# Editing a minibinder against shikimate kinase

The target was shikimate kinase from Cytophagia.

Target sequence: MQHLRLFLVGLAGSGKSTLGKQLAERLGAPFYDLDSQIENRVGMSIPEYFSQQGQANFRIQESECLNELIATQDSFVLATGGGAPCFHFNMDAMNEHGTTIYLDVNPGDLALRILEDGVENRPLLKSYDQQDLIAEIRAMKEKRQGFYQQAQIKIRDNQITVDMIVSELKSAGKL

Starting binder: MKEVKKYLKQLLEINKAAEKNGNEELVVDVLDGLMDYLEKNPDDPEVKANRAEIAEAALKVAKKR

The two are predicted to dock like this:
């Protein structure tokens, strides 16, 4: 597979890393995780970087790291952080230099993935609370939807699989 | 590999600072970080052992104050 850059975008928890690794394996391409690349670049965890340097500096590092991958690598599957498309024209850069894939998972399903077995032993949390989390995830989606919807391929499903992604890439003439 | 409790503590400290200063974008970034960590580390024994604390952290970050 020659000159294939695939960028996975979407809310955190949508499967970008898991499906991205599986997709890269299926296509015989390298897999990169943008947040890991940023951490390697700055020599510390993202929370440590936020504490020391602030959010604005993180978004600069994120954009520089993205553009460095684009400039130096011809083929890959890249999992991006949930906010990456929304800053520094990153979505435009990804659309210009490869194929963007939006993994559109329902906010309710994302909340359940976070909470899963965590509330069984905490009855007060379960009774209080899932609605606040769902509402916050929905608000995050609404704020970011204008960027995510610029993706060349959009997959909305309650259980996205690698086969779905490959099928959509083929239908769009990207494979 | 990072301990889940250390990573969660760092995120919650950032969240407290962000709420105090009214930085809604940073609160969103903290929730993103937590959700990403869970996605990237599904087999981490510390994640599995600490599911209740993780759920509580997500709910605290999501609460509007």
């Amino acid at each position: 597979m020659q000159h294939l850059r695939l960028f996975l975008v979407g809310l955190a928890g949508s499967g970008k890393s898991t499906l991205g690794k599986q997709l890269a394996e299926r296509l015989g391409a390298p897999f990169y995780d943008l947040d890991s690349q940023i951490e390697n670049r700055v020599g510390m965890s993202i929370p440590e970087y936020f504490s020391q340097q602030g959010q604005a500096n993180f978004r600069i590092q994120e954009s520089e790291c993205l553009n460095e991958l684009i400039a130096t690598q011809d083929s890959f599957v890249l999992a991006t952080g949930g906010g990456a498309p929304c800053f520094h024209f990153n979505m435009d850069a990804m659309n210009e230099h490869g194929t963007t894939i939006y993994l559109d998972v329902n906010p309710g399903d994302l909340a359940l993935r976070i909470l899963e077995d965590g509330v069984e032993n905490r009855p007060l949390l379960k009774s209080y609370d899932q609605q606040d989390l769902i509402a916050e995830i929905r608000a995050m989606k609404e704020k970011r939807q204008g960027f995510y919807q610029q993706a060349q391929i959009k997959i909305r499903d309650n259980q996205i699989t690698v086969d779905m992604i490959v099928s959509e890439l083929k239908s769009a003439g990207k494979l | 590999m990072k301990e889940v409790k250390k990573y969660l503590k760092q995120l919650l400290e950032i969240n407290k600072a962000a709420e105090k200063n009214g930085n809604e974008e940073l609160v969103v970034d903290v929730l993103d970080g937590l959700m990403d960590y869970l996605e990237k580390n599904p087999d981490d024994p510390e994640v599995k052992a600490n599911r209740a604390e993780i759920a509580e952290a997500a709910l605290k970050v999501a609460k509007k104050r």

All structures and binding effects described here were computed, and none was measured.

## 1. Arg51Tyr

Arg51Tyr, in the binder's third helix, was predicted to impair binding severely. The arginine had hydrogen bonded to the backbone of target Arg113 and Ile114, whereas the mutant could not be placed reliably. A rigid ring probably could not reproduce arginine's reach and multiple donors. The starting binder remained the working design.

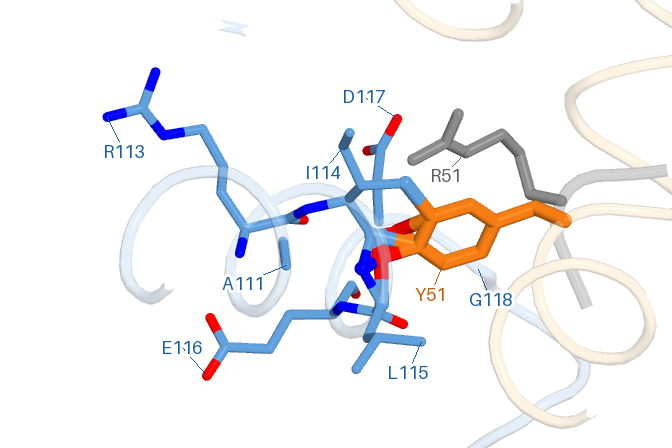
Arg51Tyr beside target Arg113, Ile114 and Glu116, with the old side chain gray, the new one orange and target residues blue. Dashes in these pictures mark polar contacts in a single prediction; the discussion ignores those that don't recur across predictions.

## 2. Arg51Met

Arg51Met was also predicted to impair binding greatly, and was dropped. No dependable binding mode emerged. Methionine is long and flexible, but its side chain cannot donate hydrogen bonds to the target backbone, so both replacements suggested that arginine's charged, polar tip mattered.

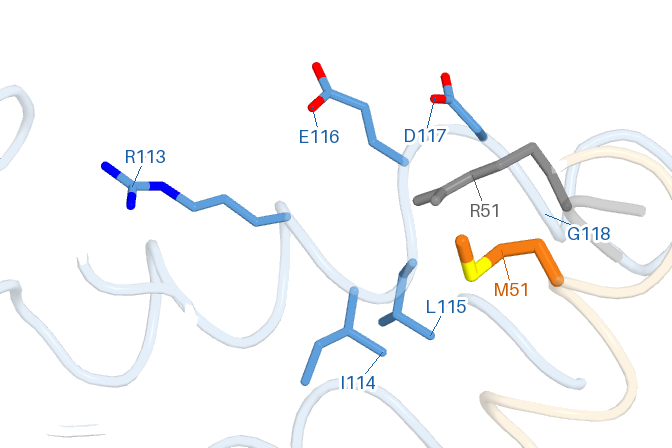
Arg51Met near target Arg113, Ile114 and Glu116.

## 3. Glu25Leu

In the binder's second helix, Glu25Leu was predicted to impair binding and was not kept. Glutamate had formed a salt bridge with target Lys143, which leucine cannot make. Losing that charge was a plausible cause, although the mutant's placement was too uncertain to interpret.

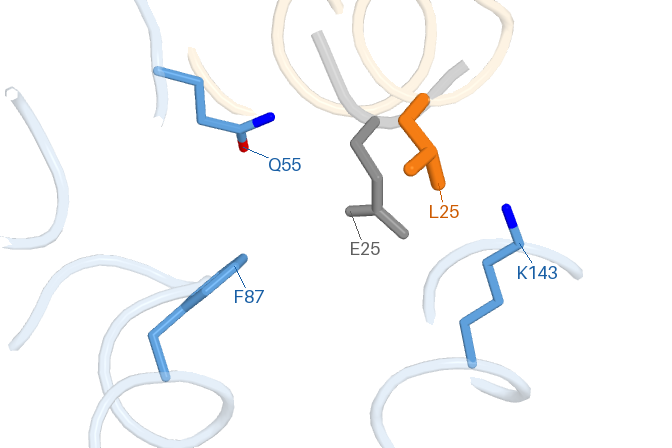
Glu25Leu with target Gln55, Phe87 and Lys143.

## 4. Lys40Asn

Lys40Asn, further along the second helix, was predicted to impair binding sharply and was discarded. Lysine had paired with both Asp33 and Asp35 of the target. The shorter, neutral asparagine presumably left this acidic patch without a partner, and the modelled complex became unreliable.

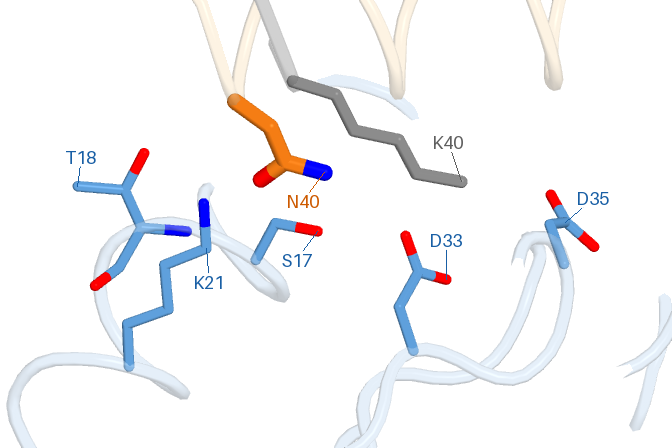
Lys40Asn overlaid on the earlier design's pose, near target Asp33 and Asp35.

## 5. Leu31Glu

The second-helix edit Leu31Glu was predicted to impair binding heavily, leaving the working design unchanged. Leucine had nestled against target Leu133, Glu136 and Met140. The mutant had no trustworthy arrangement, but in the old position its carboxylate would have faced two hydrophobic side chains and another acid, a likely penalty.

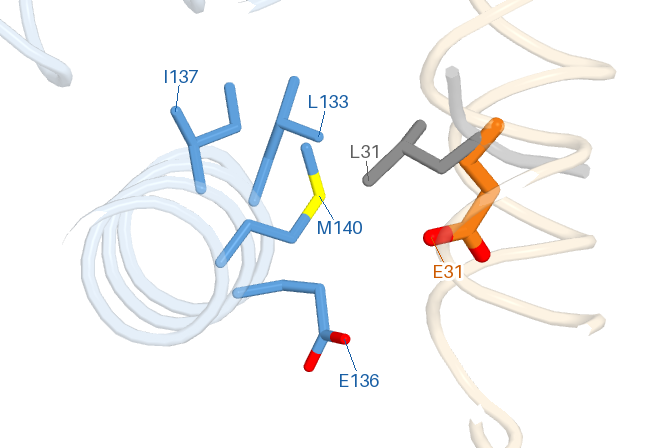
Leu31Glu superimposed on the earlier design's pose, among target Leu133, Glu136, Ile137 and Met140.

## 6. Leu11Tyr

Leu11Tyr, in the binder's first helix, was predicted to improve binding greatly, and this mutant became the working design. Leucine had touched only target Pro47, while tyrosine reached Phe50 too. Aromatic rings sit well against proline and phenylalanine, which may explain the gain.

Other contacts shifted as well. Binder Glu25 and Leu26 engaged target Gln55, and binder Asp36 gained a hydrogen bond to the backbone of target Gly13, while binder Glu39 lost its bonds to target Gly13 and Gly15.

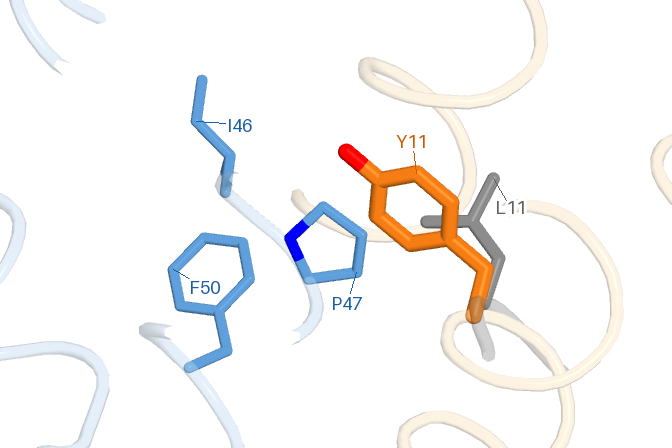
Leu11Tyr with target Ile46, Pro47 and Phe50.

## 7. Lys64Arg

Predicted binding was essentially unchanged by Lys64Arg, in the binder's C-terminal tail, so lysine stayed. It had only grazed target Asp132, whereas arginine formed a salt bridge with target Glu136. An ion pair on a presumably mobile tail may barely repay the cost of holding it still.

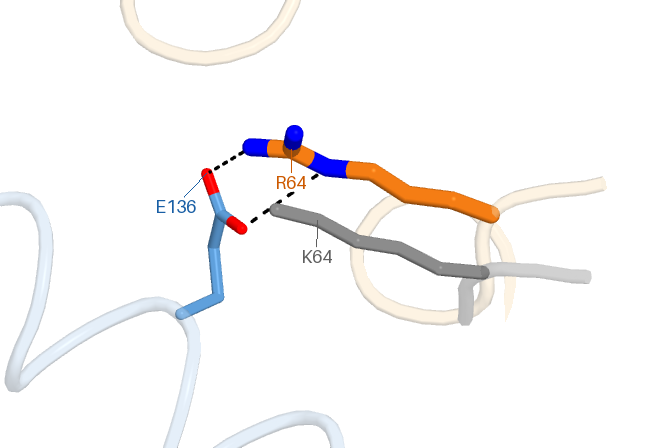
Lys64Arg beside target Glu136.

## 8. Asp36Glu

Asp36Glu, in the second helix, left predicted binding about level and was not adopted. Aspartate had bonded to the backbone of target Gly13 while lying near the like charge of target Asp35. Glutamate retained contact with target Ala12 but switched to a salt bridge with target Lys16 and a hydrogen bond to the backbone of target Gly82. The contacts looked more favorable and did not explain the flat result.

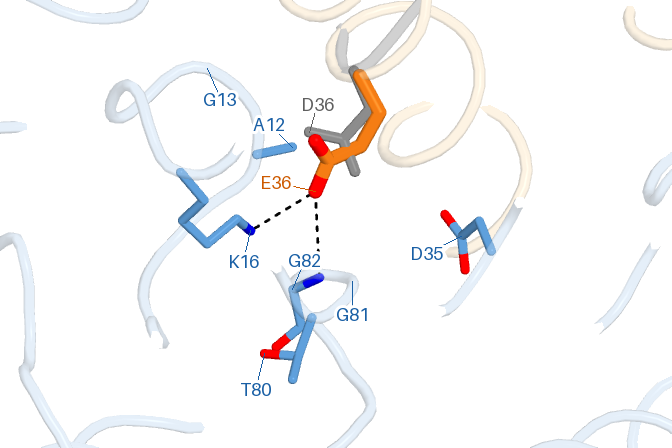
Asp36Glu among target Ala12, Gly13, Lys16, Asp35 and Gly82.

## 9. Glu25Ile

Glu25Ile was predicted to impair binding severely and was rejected. In the working design, binder Glu25 bonded to target Gln55 through its backbone, which isoleucine could in principle also do. That contact therefore did not explain why the mutant lacked a credible bound position.

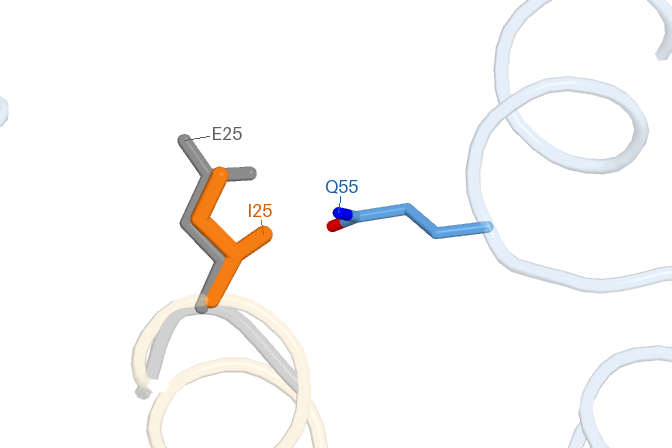
Glu25Ile next to target Gln55.

## 10. Glu25Lys

The charge reversal Glu25Lys was likewise predicted to impair binding strongly, so glutamate remained. The complex was too uncertain to tell whether the backbone bond to target Gln55 survived. Leucine, isoleucine and lysine all removed a negative charge, suggesting that this position benefited from one even without a steady salt bridge.

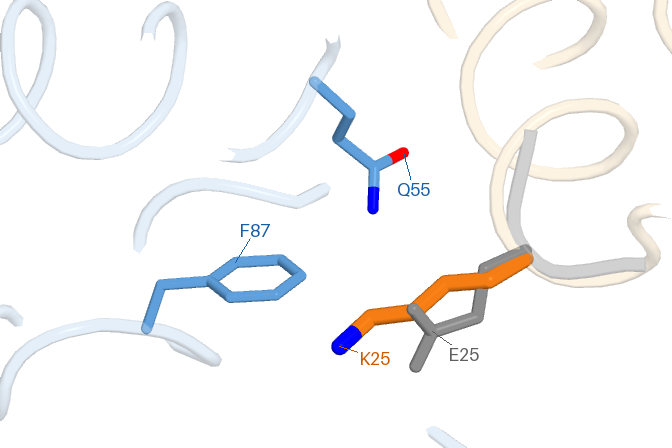
Glu25Lys near target Gln55 and Phe87.

## 11. Val28Phe

Val28Phe, in the second helix, was predicted to improve binding and joined Leu11Tyr in the working design. Valine had contacted target Met140 alone, while phenylalanine also lay against Ala139 and Lys143, probably covering more nonpolar surface on that target helix. Binder Lys6 and Glu24 gained salt bridges to target Glu48 and Lys143, respectively, which may have contributed, although binder Glu39 lost some contact with target Ser17 and Thr18.

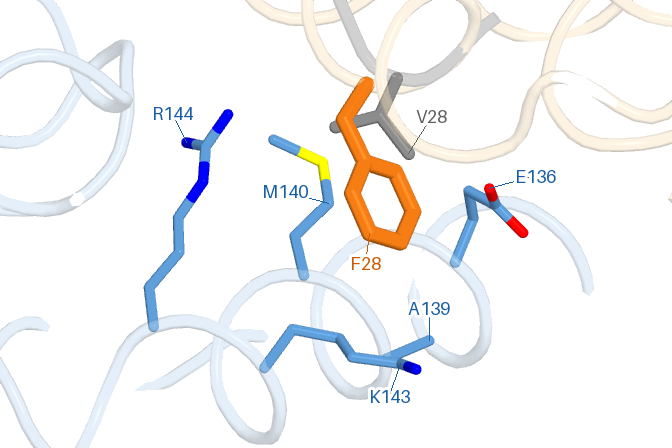
Val28Phe with target Ala139, Met140 and Lys143.

## 12. Lys64Arg

On the updated working design, Lys64Arg again made no appreciable difference to predicted binding and was left out. Neither side chain held a lasting contact with the target, consistent with a peripheral role for this position.

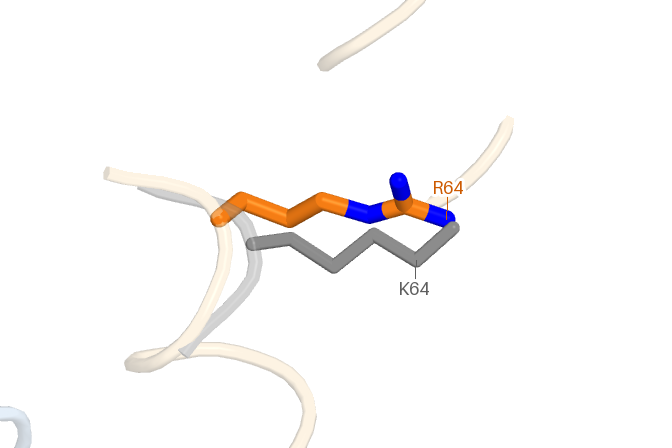
Lys64Arg, with no target residue near enough to be drawn.

## 13. Ala62Ile

In the third helix, Ala62Ile was predicted to impair binding greatly and was set aside. Alanine had fitted against target Leu133 and Glu136, and isoleucine added target Asp132. However, binder Phe28 lost target Ala139, binder Leu59 lost target Leu115, and binder Glu56 lost its salt bridge to target Arg122. The branched side chain may have acted as a wedge, loosening the surrounding interface.

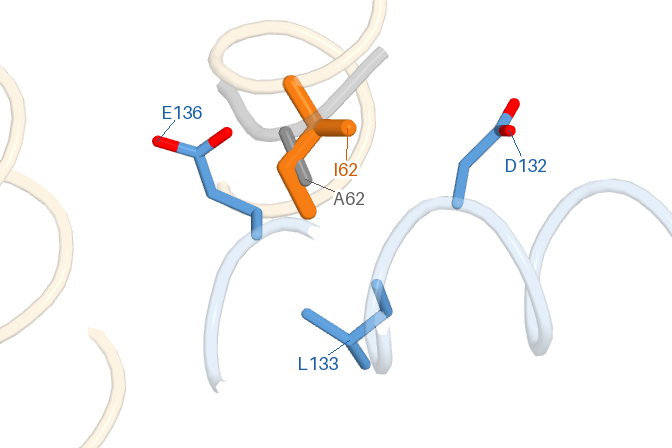
Ala62Ile beside target Asp132, Leu133 and Glu136.

## 14. Asp29Tyr

Asp29Tyr, in the second helix, was predicted to impair binding and was not carried forward. Aspartate had touched Phe50, hydrogen bonded to Gln55 and paired with Arg59 on the target. Tyrosine rested against target Ile46 and Phe50 but made neither polar interaction. Binder Tyr11 also lost its contact with target Phe50, so the two tyrosines may have competed for one surface.

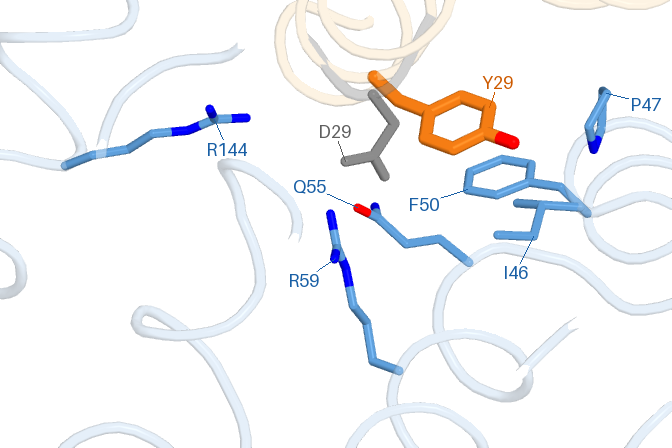
Asp29Tyr among target Ile46, Phe50, Gln55 and Arg59.

## 15. Glu39Met

With Glu39Met, late in the second helix, predicted binding stayed about the same, and the working design kept glutamate. That residue had hydrogen bonded to the target backbone from Gly15 through Thr18. Methionine instead leaned on target Gly13, Arg113 and Ile114, while binder Glu56 and Leu59 picked up target Tyr128. The new packing may have offset the lost polar interactions.

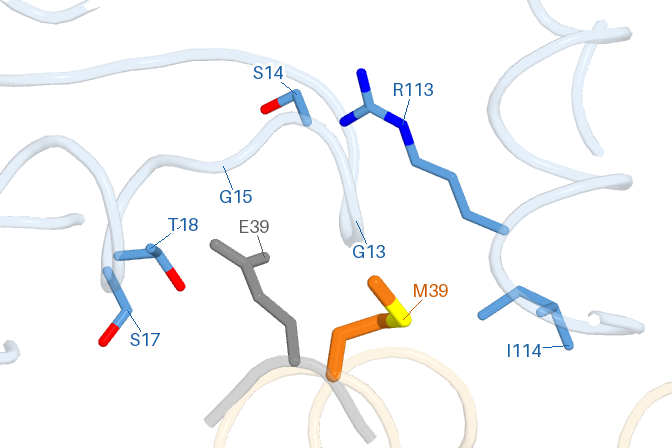
Glu39Met with target Gly13, Gly15, Ser17, Thr18, Arg113 and Ile114.

## 16. Tyr11Pro

Tyr11Pro was predicted to impair binding drastically, so tyrosine was retained. Proline still touched target Pro47 but no longer reached Phe50. Besides removing the aromatic contact, it probably strained the binder's first helix, since proline lacks the amide hydrogen needed for helical bonding.

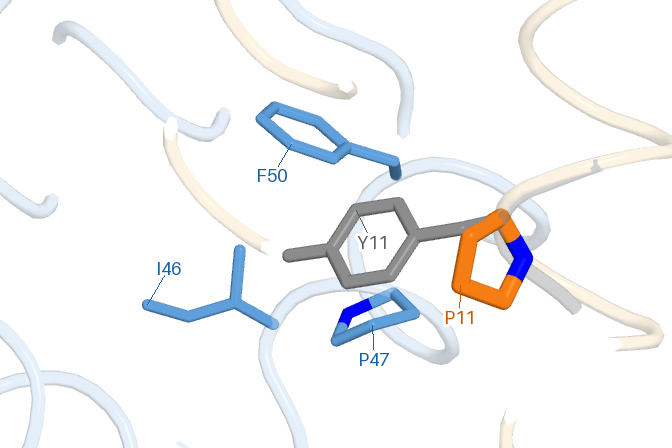
Tyr11Pro near target Ile46, Pro47 and Phe50.

## 17. Met35Arg

Met35Arg, in the second helix, was predicted to impair binding severely and was dropped. Methionine had sat among target Ala12, Ile114 and Ile137, while the mutant gave no convincing complex. Burying a charged group in that nonpolar site was the likely difficulty.

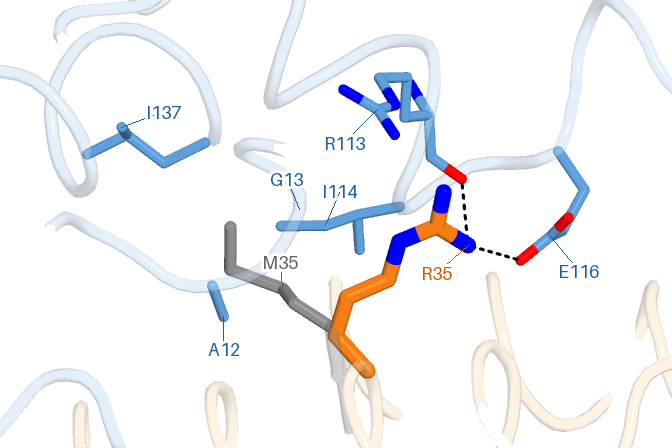
Met35Arg with target Ala12, Arg113, Ile114 and Ile137.

## 18. Ala52Glu

Ala52Glu, in the third helix, was predicted to improve binding and entered the working design. Alanine had scarcely reached target Arg122, whereas glutamate lay against it, though without a salt bridge. Binder Glu56 exchanged its own bridge to that arginine for packing and a hydrogen bond with target Tyr128, and binder Ala55 met target Leu125. The longer reach, complementary charge and neighboring adjustments could all have helped.

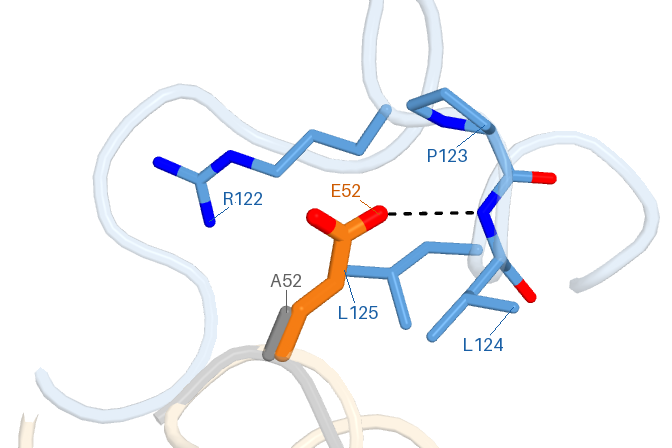
Ala52Glu beside target Arg122, Pro123, Leu124 and Leu125.

## The final design and what this target wants

The best design carried Leu11Tyr, Val28Phe and Ala52Glu, which together were predicted to improve binding greatly over the start.

Final sequence: MKEVKKYLKQYLEINKAAEKNGNEELVFDVLDGLMDYLEKNPDDPEVKANREEIAEAALKVAKKR

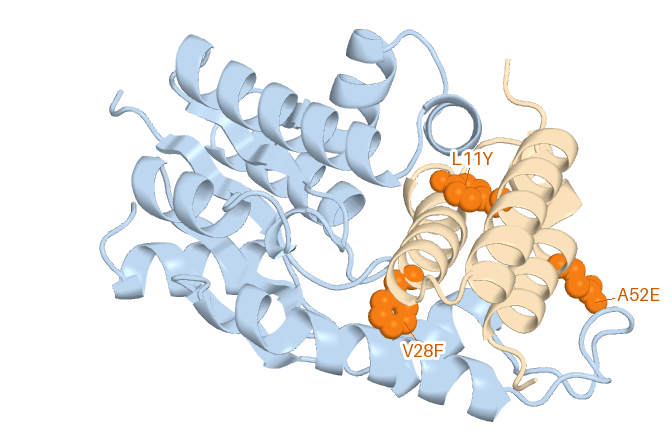
The whole final complex, with the target pale blue, the binder pale orange and side chains that differ from the start as orange spheres.

The predictions favored aromatic rings at binder positions 11 and 28, the first against target Pro47 and Phe50 and the second around target Met140. They also favored keeping binder Leu31 and Met35 hydrophobic and Ala62 small.

Around that packing, the models preferred matching charges. Binder Asp29 paired with target Arg59, binder Lys40 with target Asp33 and Asp35, and binder Glu52 lay along target Arg122. In the final complex, binder Arg51 bonded to the backbone of target Arg113 and paired with target Glu116. Binder Glu25 bridged to target Arg59 and Arg144 there, a possible clue to its earlier sensitivity. Binder positions 36, 39 and 64 tolerated the replacements tried without a predicted gain.

The predictions argued against removing the charges at binder positions 25, 29, 40 and 51, introducing charge at 31 or 35, adding bulk at 62, or putting proline at 11. An extra local contact was not enough by itself to improve predicted binding, so each edit had to be judged across the whole interface.